# Side-chain substitutions in a minibinder against a Rhodocyclales protein

The target is a carboxypeptidase regulatory-like domain-containing protein from Rhodocyclales.

Target sequence: MNARSIVTTLLALAMTFPAPAANAQETALQRGEYEGVPYLSGGVSLEEREQLFFTAADYNLKLLFAEKGGSYLSDTEVVVTARDGRKVLELIAQGPFVLARLPAGDYRVAATNAGKQQVRETRLPAKGQRQTAFYW

Starting binder sequence: MHLSPEDKRRIIDRLVELFERLPGVSYHAEPEAIFYEAPGYAMVIAIQEERGVVVARLRAQDAEGRERAFVYPIPVEEYL

Predicted complex (target, then binder):
């Protein structure tokens, strides 16, 4: 079986093959709420990144923290502020990813890793997701 | 058989080449896994070694939130 056959077979099986219920009763992710804003943080392990991936549609903000060489980072300080200057999310990321559900609008995301801060402005949709990556 | 991280990366690179030919898809590749999205479902393919056999472990979720899992043996000689 060649590489094309493998991909075609995997896609067909994923679309047509009934599977047992996934083991979703345990999560390694940090799950929390900041003043009514639900968030997830984690992704150190592949299992955590898989859980984030399958949960991501419920969150309109996705943040990624990595070195410029591509290695994932943890312990990033994250502060998100609304247009009026109010802090709407604050956490220490427990891995390379943060997911959050915020009202649609304009936000400023400040991420600090190892004492070096980067800032991105982002507009979050009411439906869908905005992804923003920070590299150090 | 034991796969190095580089061998797993080569397998993933070959799968990426095939996914690049699919219209309307979004994917993200890591050294040992590929994360794939299409209308109506999402899928992760992870390269693992089980009992001396190299496998692709697939997790997929459809539009109703049902998760599927499948393990597919990889003929590694085609990739390495």
């Amino acid at each position: 079986m060649n590489a094309r056959s493998i991909v075609t077979t995997l896609l067909a099986l994923a679309m047509t093959f009934p599977a047992p219920a996934a083991n979703a009763q345990e999560t390694a992710l940090q799950r929390g709420e900041y003043e009514g804003v639900p968030y997830l943080s984690g992704g150190v392990s592949l299992e955590e990144r898989e859980q984030l991936f399958f949960t991501a549609a419920d969150y309109n903000l996705k943040l990624l923290f990595a070195e410029k060489g591509g290695s994932y980072l943890s312990d990033t300080e994250v502060v998100v502020t609304a247009r009026d200057g109010r802090k709407v999310l604050e956490l220490i990321a427990q891995g390379p990813f943060v997911l959050a559900r915020l009202p649609a609008g304009d936000y400023r995301v400040a991420a600090t890793n190892a004492g070096k801060q980067q800032v991105r402005e982002t507009r979050l949709p009411a439906k869908g997701q905005r992804q923003t990556a920070f590299y150090w | 058989m034991h796969l190095s991280p580089e061998d797993k990366r080569r397998i993933i690179d070959r799968l990426v080449e095939l996914f690049e030919r699919l219209p309307g898809v979004s994917y993200h590749a890591e050294p040992e896994a590929i994360f794939y999205e299409a209308p109506g479902y999402a899928m992760v393919i992870a390269i693992q070694e089980e009992r001396g056999v190299v496998v692709a472990r697939l997790r997929a979720q459809d539009a109703e939130g049902r998760e599927r899992a499948f393990v597919y043996p990889i003929p590694v000689e085609e990739y390495l």

All structures and outcomes here are computed predictions, and none is an experimental measurement.

## Step 1: Phenylalanine 35 to methionine

Changing the binder's phenylalanine 35 to methionine gives a large predicted loss against the starting design, which remains the reference. Phe35, on strand 2, lies against Leu46, Arg49, Glu50 and Phe53 of a target helix. With methionine, no reliable complex is predicted, which suggests that a flexible chain cannot replace the broad, rigid ring.

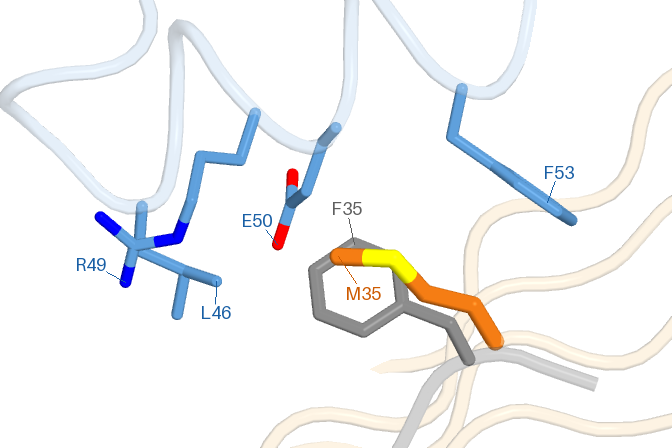
Phenylalanine 35 to methionine, with the old side chain gray, the new one orange, and target Leu46, Arg49, Glu50 and Phe53 blue. Only one of the repeated predictions is pictured each time, with dashes for its possible hydrogen bonds; only those that persist from model to model count as bonds in the text.

## Step 2: Glutamate 30 to tyrosine, alanine 42 to tyrosine

With glutamate 30 and alanine 42 both changed to tyrosine, the binder ranks far worse. In the reference, Glu30 on strand 1 forms a salt bridge with target Arg49 and a hydrogen bond with target Tyr72, while Ala42 on strand 3 touches target Phe53 and Phe54. The variant cannot be placed reliably, and either lost charge or added bulk could be responsible.

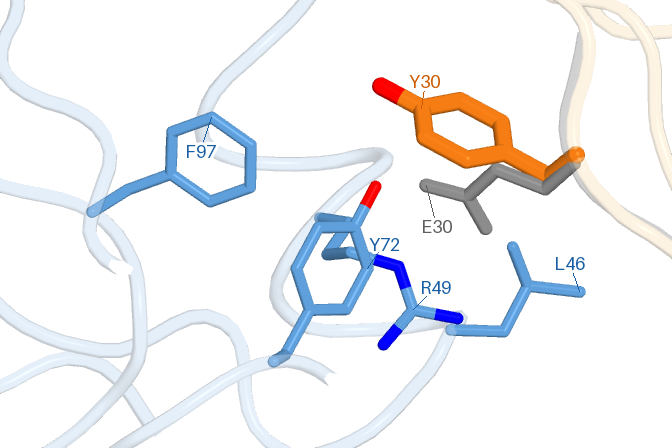
Glutamate 30 to tyrosine, overlaid on the reference pose, near target Leu46, Arg49, Tyr72 and Phe97.

## Step 3: Tyrosine 41 to methionine, glutamate 78 to leucine

Changing tyrosine 41 to methionine and glutamate 78 to leucine leaves the ranking about level, so the reference stays. On strand 3, Met41 keeps the contact with target Met15. In the binder's tail, Leu78 trades a hydrogen bond to the backbone of target Asn2 for packing against target Ile6, while binder Tyr79 leaves target Ala3 and Ile6. The gains and losses may cancel.

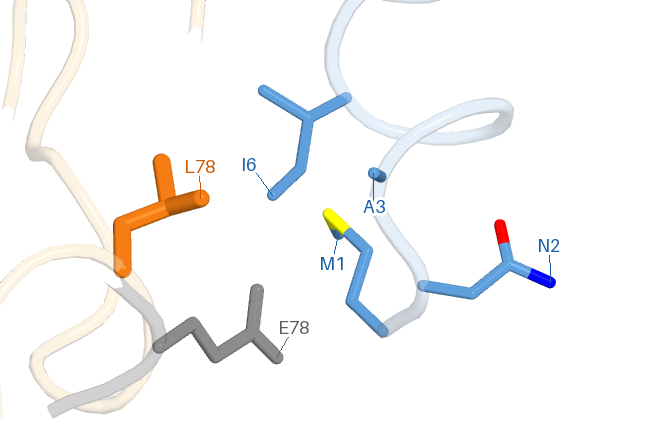
Glutamate 78 to leucine beside target Met1, Asn2, Ala3 and Ile6.

## Step 4: Leucine 18 to glutamate, arginine 68 to tyrosine

The pairing of leucine 18 to glutamate with arginine 68 to tyrosine comes out ahead in the prediction and becomes the reference. On helix 1, Leu18 rests against target Ala3, Arg4 and Val7, whereas Glu18 hydrogen-bonds to target Ser5 and the backbone of Ile6 and Val7. A carboxylate suits the exposed backbone amides near the start of a helix. Binder Arg21 also no longer sits near the similarly charged target Arg4.

On strand 5, Arg68 touches target Phe17 and Ala19, while Tyr68 lies against Met15 and Phe17, plausible partners for a ring. Either substitution, or both, could supply the gain.

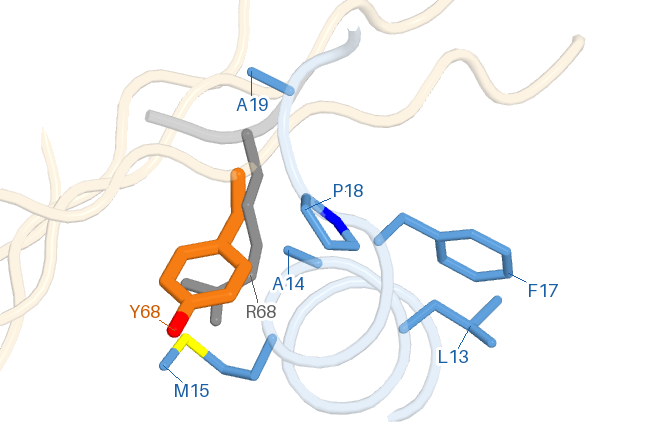
Arginine 68 to tyrosine among target Met15, Phe17, Pro18 and Ala19.

## Step 5: Glutamate 30 to leucine, phenylalanine 35 to tryptophan

A large predicted loss follows from changing glutamate 30 to leucine and phenylalanine 35 to tryptophan. No dependable complex emerges. Leucine cannot form the salt bridge with target Arg49, and tryptophan may be too large for the site beside target Phe53, but the effects cannot be separated.

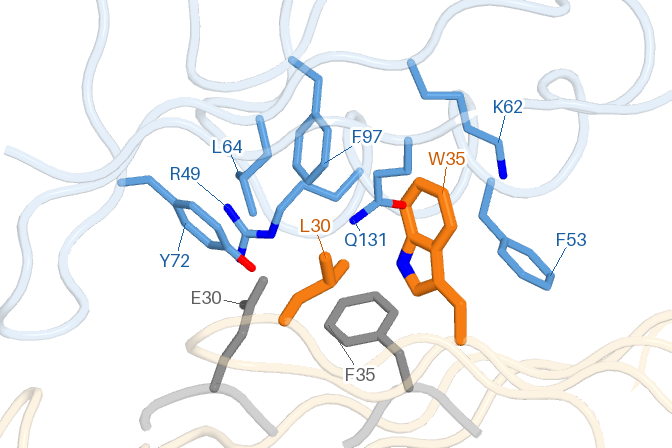
Phenylalanine 35 to tryptophan and glutamate 30 to leucine, with target Arg49, Phe53, Tyr72 and Phe97.

## Step 6: Glutamate 30 to threonine

On its own, glutamate 30 to threonine ranks far worse. The binder's position on the target becomes uncertain. Threonine is polar but short and neutral, so reaching target Arg49 and Tyr72 probably takes glutamate's length, its charge or both.

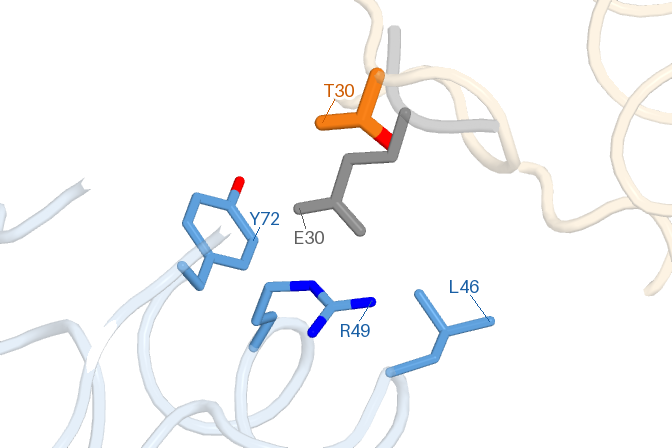
Glutamate 30 to threonine near target Leu46, Arg49 and Tyr72.

## Step 7: Glutamate 18 to aspartate, arginine 57 to tyrosine

The variant with glutamate 18 to aspartate and arginine 57 to tyrosine is expected to be a much weaker binder. It has no convincing docked arrangement. The shorter aspartate may miss the hydrogen bonds to target Ser5, Ile6 and Val7, and tyrosine cannot keep the salt bridge from Arg57, on strand 4, to target Glu50. Either could explain the loss.

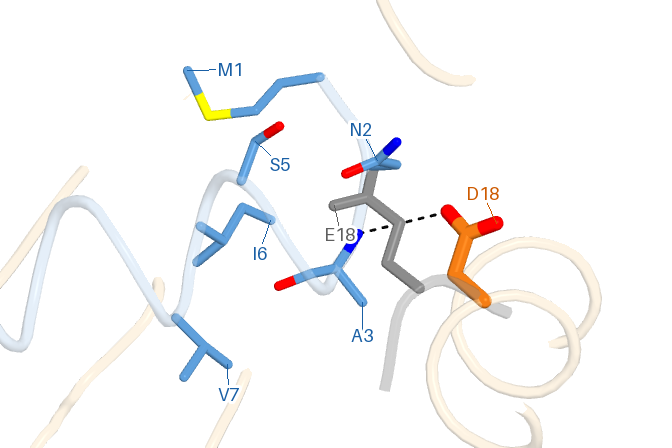
Glutamate 18 to aspartate beside target Ser5, Ile6 and Val7.

## Step 8: Glutamate 18 to isoleucine

Glutamate 18 to isoleucine comes out behind in the prediction. Ile18 touches target Ala3, Arg4 and Val7, as the starting leucine does, and gives up glutamate's hydrogen bonds. This suggests that a polar partner suits this end of the target helix better than nonpolar packing alone.

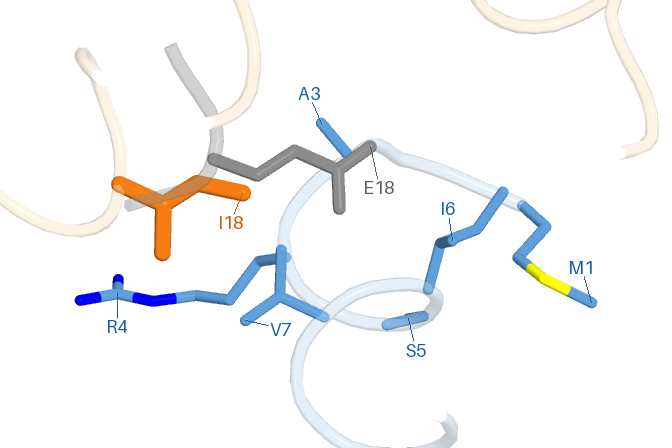
Glutamate 18 to isoleucine with target Ala3, Arg4, Ser5, Ile6 and Val7.

## Step 9: Methionine 43 to glutamate, glutamate 67 to aspartate

Changing methionine 43 to glutamate and glutamate 67 to aspartate brings a large predicted loss. In the reference, Met43 on strand 3 meets target Leu11, and Glu67 on strand 5 shares a backbone hydrogen bond with target Ala19. Aspartate could in principle keep that bond, so a charge beside Leu11 is the likelier problem, though the variant's complex is too uncertain to check.

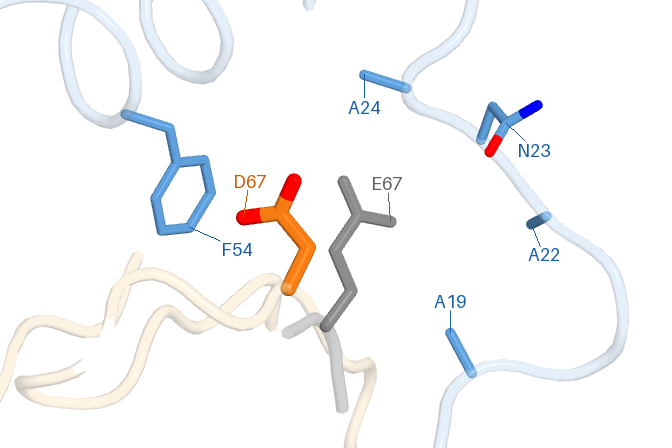
Glutamate 67 to aspartate, overlaid on the reference pose, near target Ala19, Ala22 and Asn23.

## Step 10: Valine 44 to histidine, glutamate 67 to alanine

Together, valine 44 to histidine and glutamate 67 to alanine rank far worse. The prediction settles on no clear binding mode. Val44, on strand 3, nestles against target Glu50, Phe53 and Phe54, where the larger, more polar histidine may fit poorly. A cost from Ala67 cannot be excluded.

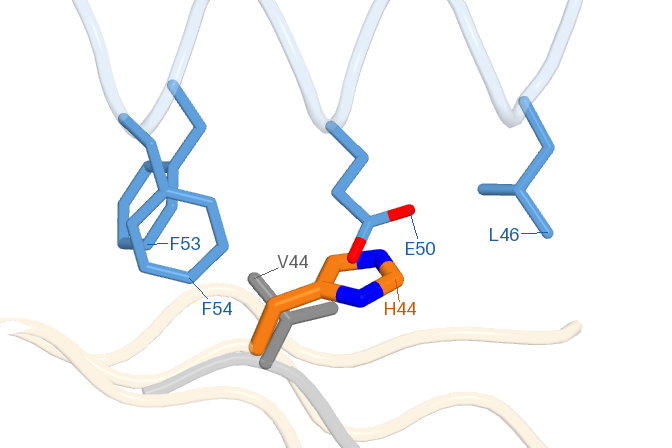
Valine 44 to histidine with target Leu46, Glu50, Phe53 and Phe54.

## Step 11: Alanine 33 to methionine, tyrosine 68 to aspartate

With alanine 33 to methionine and tyrosine 68 to aspartate, the design falls far behind in the prediction. No trustworthy interface remains. Methionine may crowd the spot where Ala33, on strand 2, meets target Leu46, and aspartate puts a charge in place of the ring against target Met15 and Phe17.

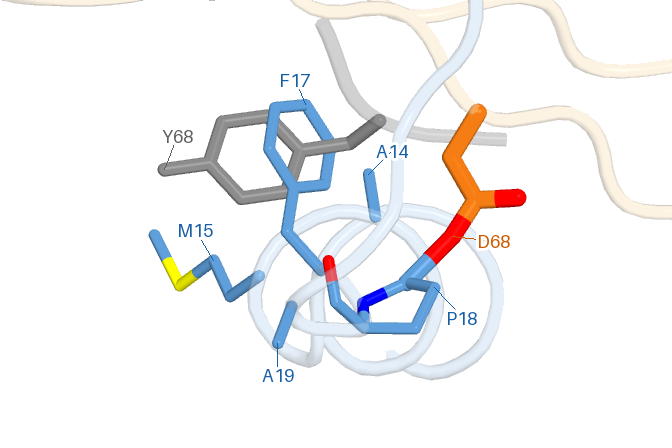
Tyrosine 68 to aspartate near target Met15, Phe17 and Pro18.

## Step 12: Glutamate 30 to phenylalanine, tyrosine 79 to leucine

A much weaker binder is expected from glutamate 30 to phenylalanine plus tyrosine 79 to leucine. Its placement is unresolved. Phenylalanine can make neither polar bond to target Arg49 and Tyr72, which may be enough to explain the result. Any effect of replacing binder Tyr79, which rests on target Ile6, is hidden.

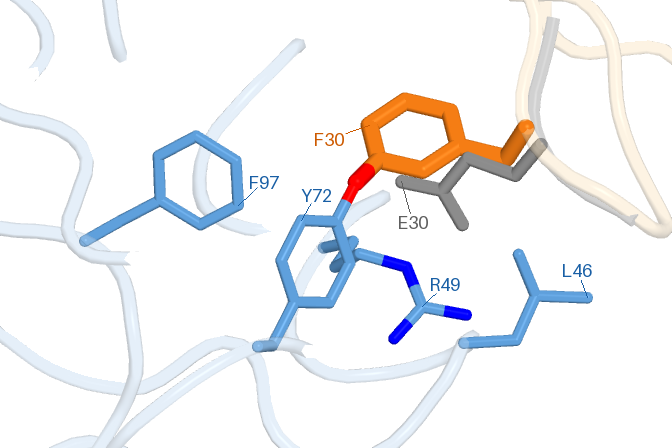
Glutamate 30 to phenylalanine with target Leu46, Arg49, Tyr72 and Phe97.

## Step 13: Glutamate 30 to threonine, glutamine 61 to arginine

Combining glutamate 30 to threonine with glutamine 61 to arginine gives a large predicted loss. Again there is no credible complex. Gln61, on strand 4, touches target Phe54 in the reference. Since Thr30 alone is so costly, this step shows only that Arg61 does not rescue it.

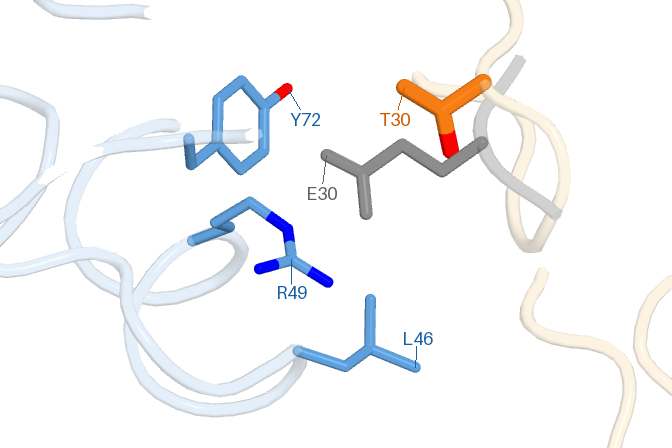
Glutamate 30 to threonine beside target Leu46, Arg49 and Tyr72.

## Step 14: Glutamate 30 to lysine

Glutamate 30 to lysine ranks far worse, leaving the step 4 design as the reference. The variant does not dock convincingly. Lysine would bring a positive charge toward target Arg49, but neutral threonine also fares badly, so losing the carboxylate may be sufficient without any repulsion.

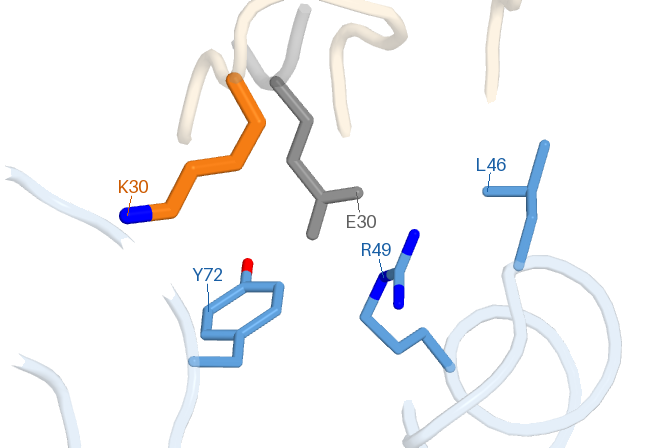
Glutamate 30 to lysine near target Leu46, Arg49 and Tyr72.

## Step 15: Alanine 42 to leucine

Alanine 42 to leucine yields a predicted gain and is carried into the new reference. Leu42 has the same partners as alanine, target Phe53 and Phe54, and its larger nonpolar side chain probably covers their rings more fully. Elsewhere, binder Asp62 gains contact with target Met15, while target Tyr72 loses its hydrogen bond to binder His28 and its packing with binder Glu30. As the only substitution, Leu42 earns the credit.

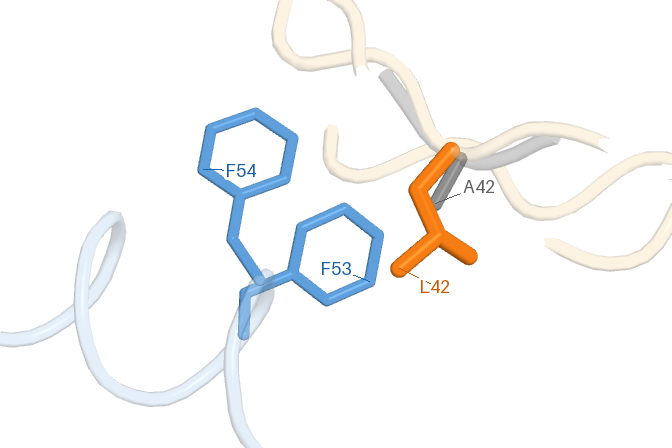
Alanine 42 to leucine against target Phe53 and Phe54.

## Step 16: Aspartate 62 to alanine, glutamate 67 to arginine

The design with aspartate 62 to alanine and glutamate 67 to arginine ranks worse. Ala62, on strand 4, loses the contact with target Met15, and Arg67 only grazes target Ala19, without the backbone hydrogen bond. Binder Tyr68 shifts from target Met15 and Phe17 to Pro18, and binder Ala69 loses its backbone bond to target Phe17. Strand 5 appears to loosen from the target loop, though either substitution could be the cause.

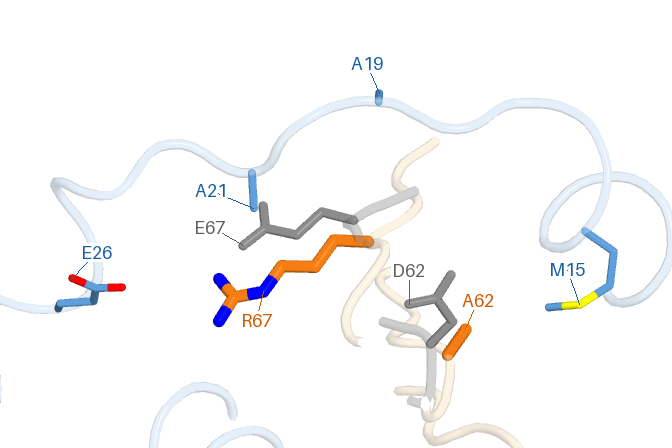
Glutamate 67 to arginine and aspartate 62 to alanine, with target Met15, Ala19, Ala21 and Glu26.

## Step 17: Valine 44 to isoleucine, tyrosine 68 to aspartate

Valine 44 to isoleucine with tyrosine 68 to aspartate comes out far behind in the prediction. Ile44 keeps valine's contacts with target Glu50, Phe53 and Phe54. Asp68, however, leaves target Met15 and Phe17 for Pro18, and binder Ala69 loses its hold on target Phe17 and Ala19. This points toward Asp68, also present in step 11, although neither step isolates it.

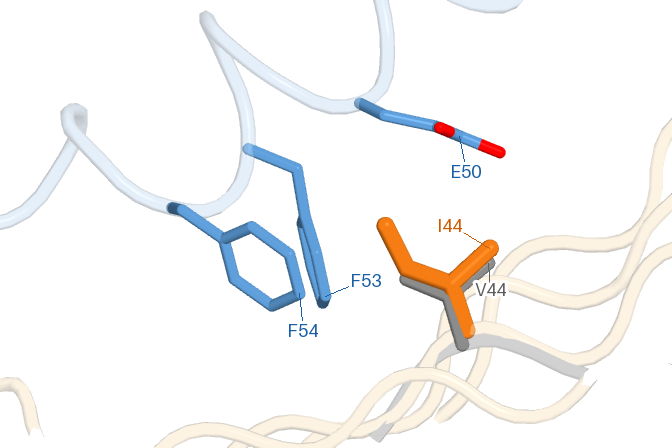
Valine 44 to isoleucine against target Glu50, Phe53 and Phe54.

## Step 18: Tyrosine 79 to glutamine

Changing tyrosine 79 to glutamine is expected to make a weaker binder. Gln79 finds no lasting partner, and target Ile6 loses contact with both this position and binder Tyr72. Reduced nonpolar cover of Ile6 is a plausible reason. In step 3, where Tyr79 comes away at no net cost, Leu78 takes up that contact.

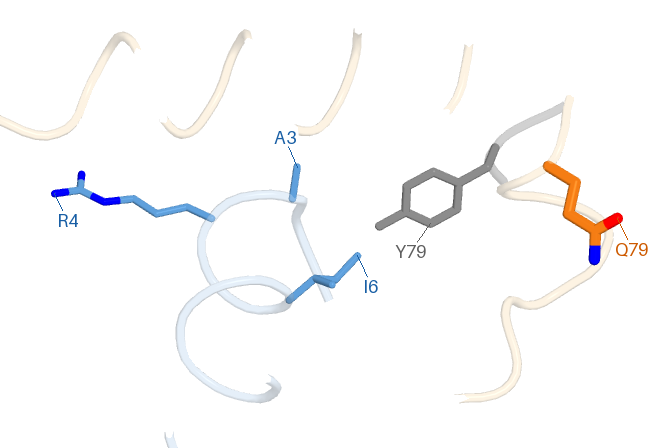
Tyrosine 79 to glutamine near target Ala3, Arg4 and Ile6.

## Step 19: Tyrosine 41 to leucine, leucine 58 to valine

With tyrosine 41 to leucine and leucine 58 to valine, the design ranks better and becomes the reference. Leu41 keeps target Met15 and adds Ala14, while Val58 on strand 4 still meets target Leu10. Binder Met43, Ala60 and Pro75 gain contacts with target Leu11, Ala14 and Ile6, respectively, though binder Asp62 leaves Met15. Smaller side chains may let the target helix settle closer to the sheet, but the gain belongs to the pair.

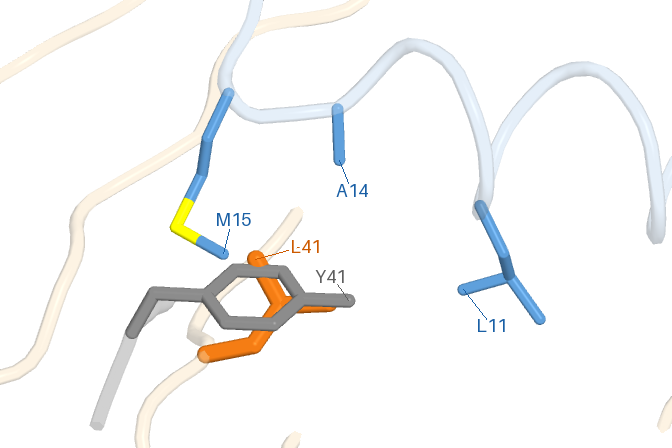
Tyrosine 41 to leucine beside target Leu11, Ala14 and Met15.

## The best design and what this target wants

The step 19 design is the best of the series and ranks far better than the start. It carries Glu18, Leu41, Leu42, Val58 and Tyr68, and its interface is predicted with confidence.

Final binder sequence: MHLSPEDKRRIIDRLVEEFERLPGVSYHAEPEAIFYEAPGLLMVIAIQEERGVVVARVRAQDAEGREYAFVYPIPVEEYL

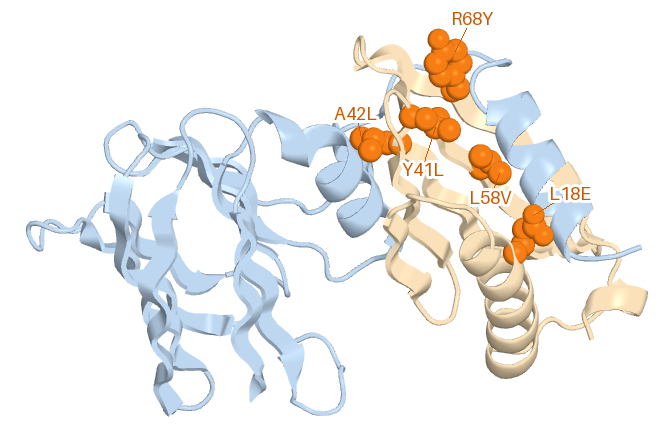
The final complex, with the target pale blue, the binder pale orange and the side chains that differ from the start as orange spheres.

Along the target helix from Leu46 to Phe54, the predictions favor nonpolar packing bordered by complementary charges. The clearest preferences are binder Glu30, paired with target Arg49 and Tyr72, the ring of binder Phe35, and binder Leu42 over target Phe53 and Phe54. The binder also retains a compact Val44, and its Arg57 and Arg59 form salt bridges with target Glu50, though none of these is tested alone.

Along the target's N-terminal helix, the predictions favor moderately sized nonpolar side chains at binder positions 41, 43 and 58, on evidence from paired substitutions, and tyrosine at 79 against target Ile6. Glutamate is preferred to isoleucine at binder position 18, although in the final complex it only packs against target Val7, so the hydrogen-bond explanation remains tentative. At the target loop that follows, the favored designs set binder Tyr68 against Met15 and Phe17 and keep the backbone pairing of binder residues 67 and 69.

The predictions argue against replacing binder Glu30 or Phe35, or putting glutamine at 79. Less certainly, they disfavor acidic side chains at binder positions 43 and 68, bulkier ones at 33 and 44, and substitutions that pull strand 5 away from the target loop.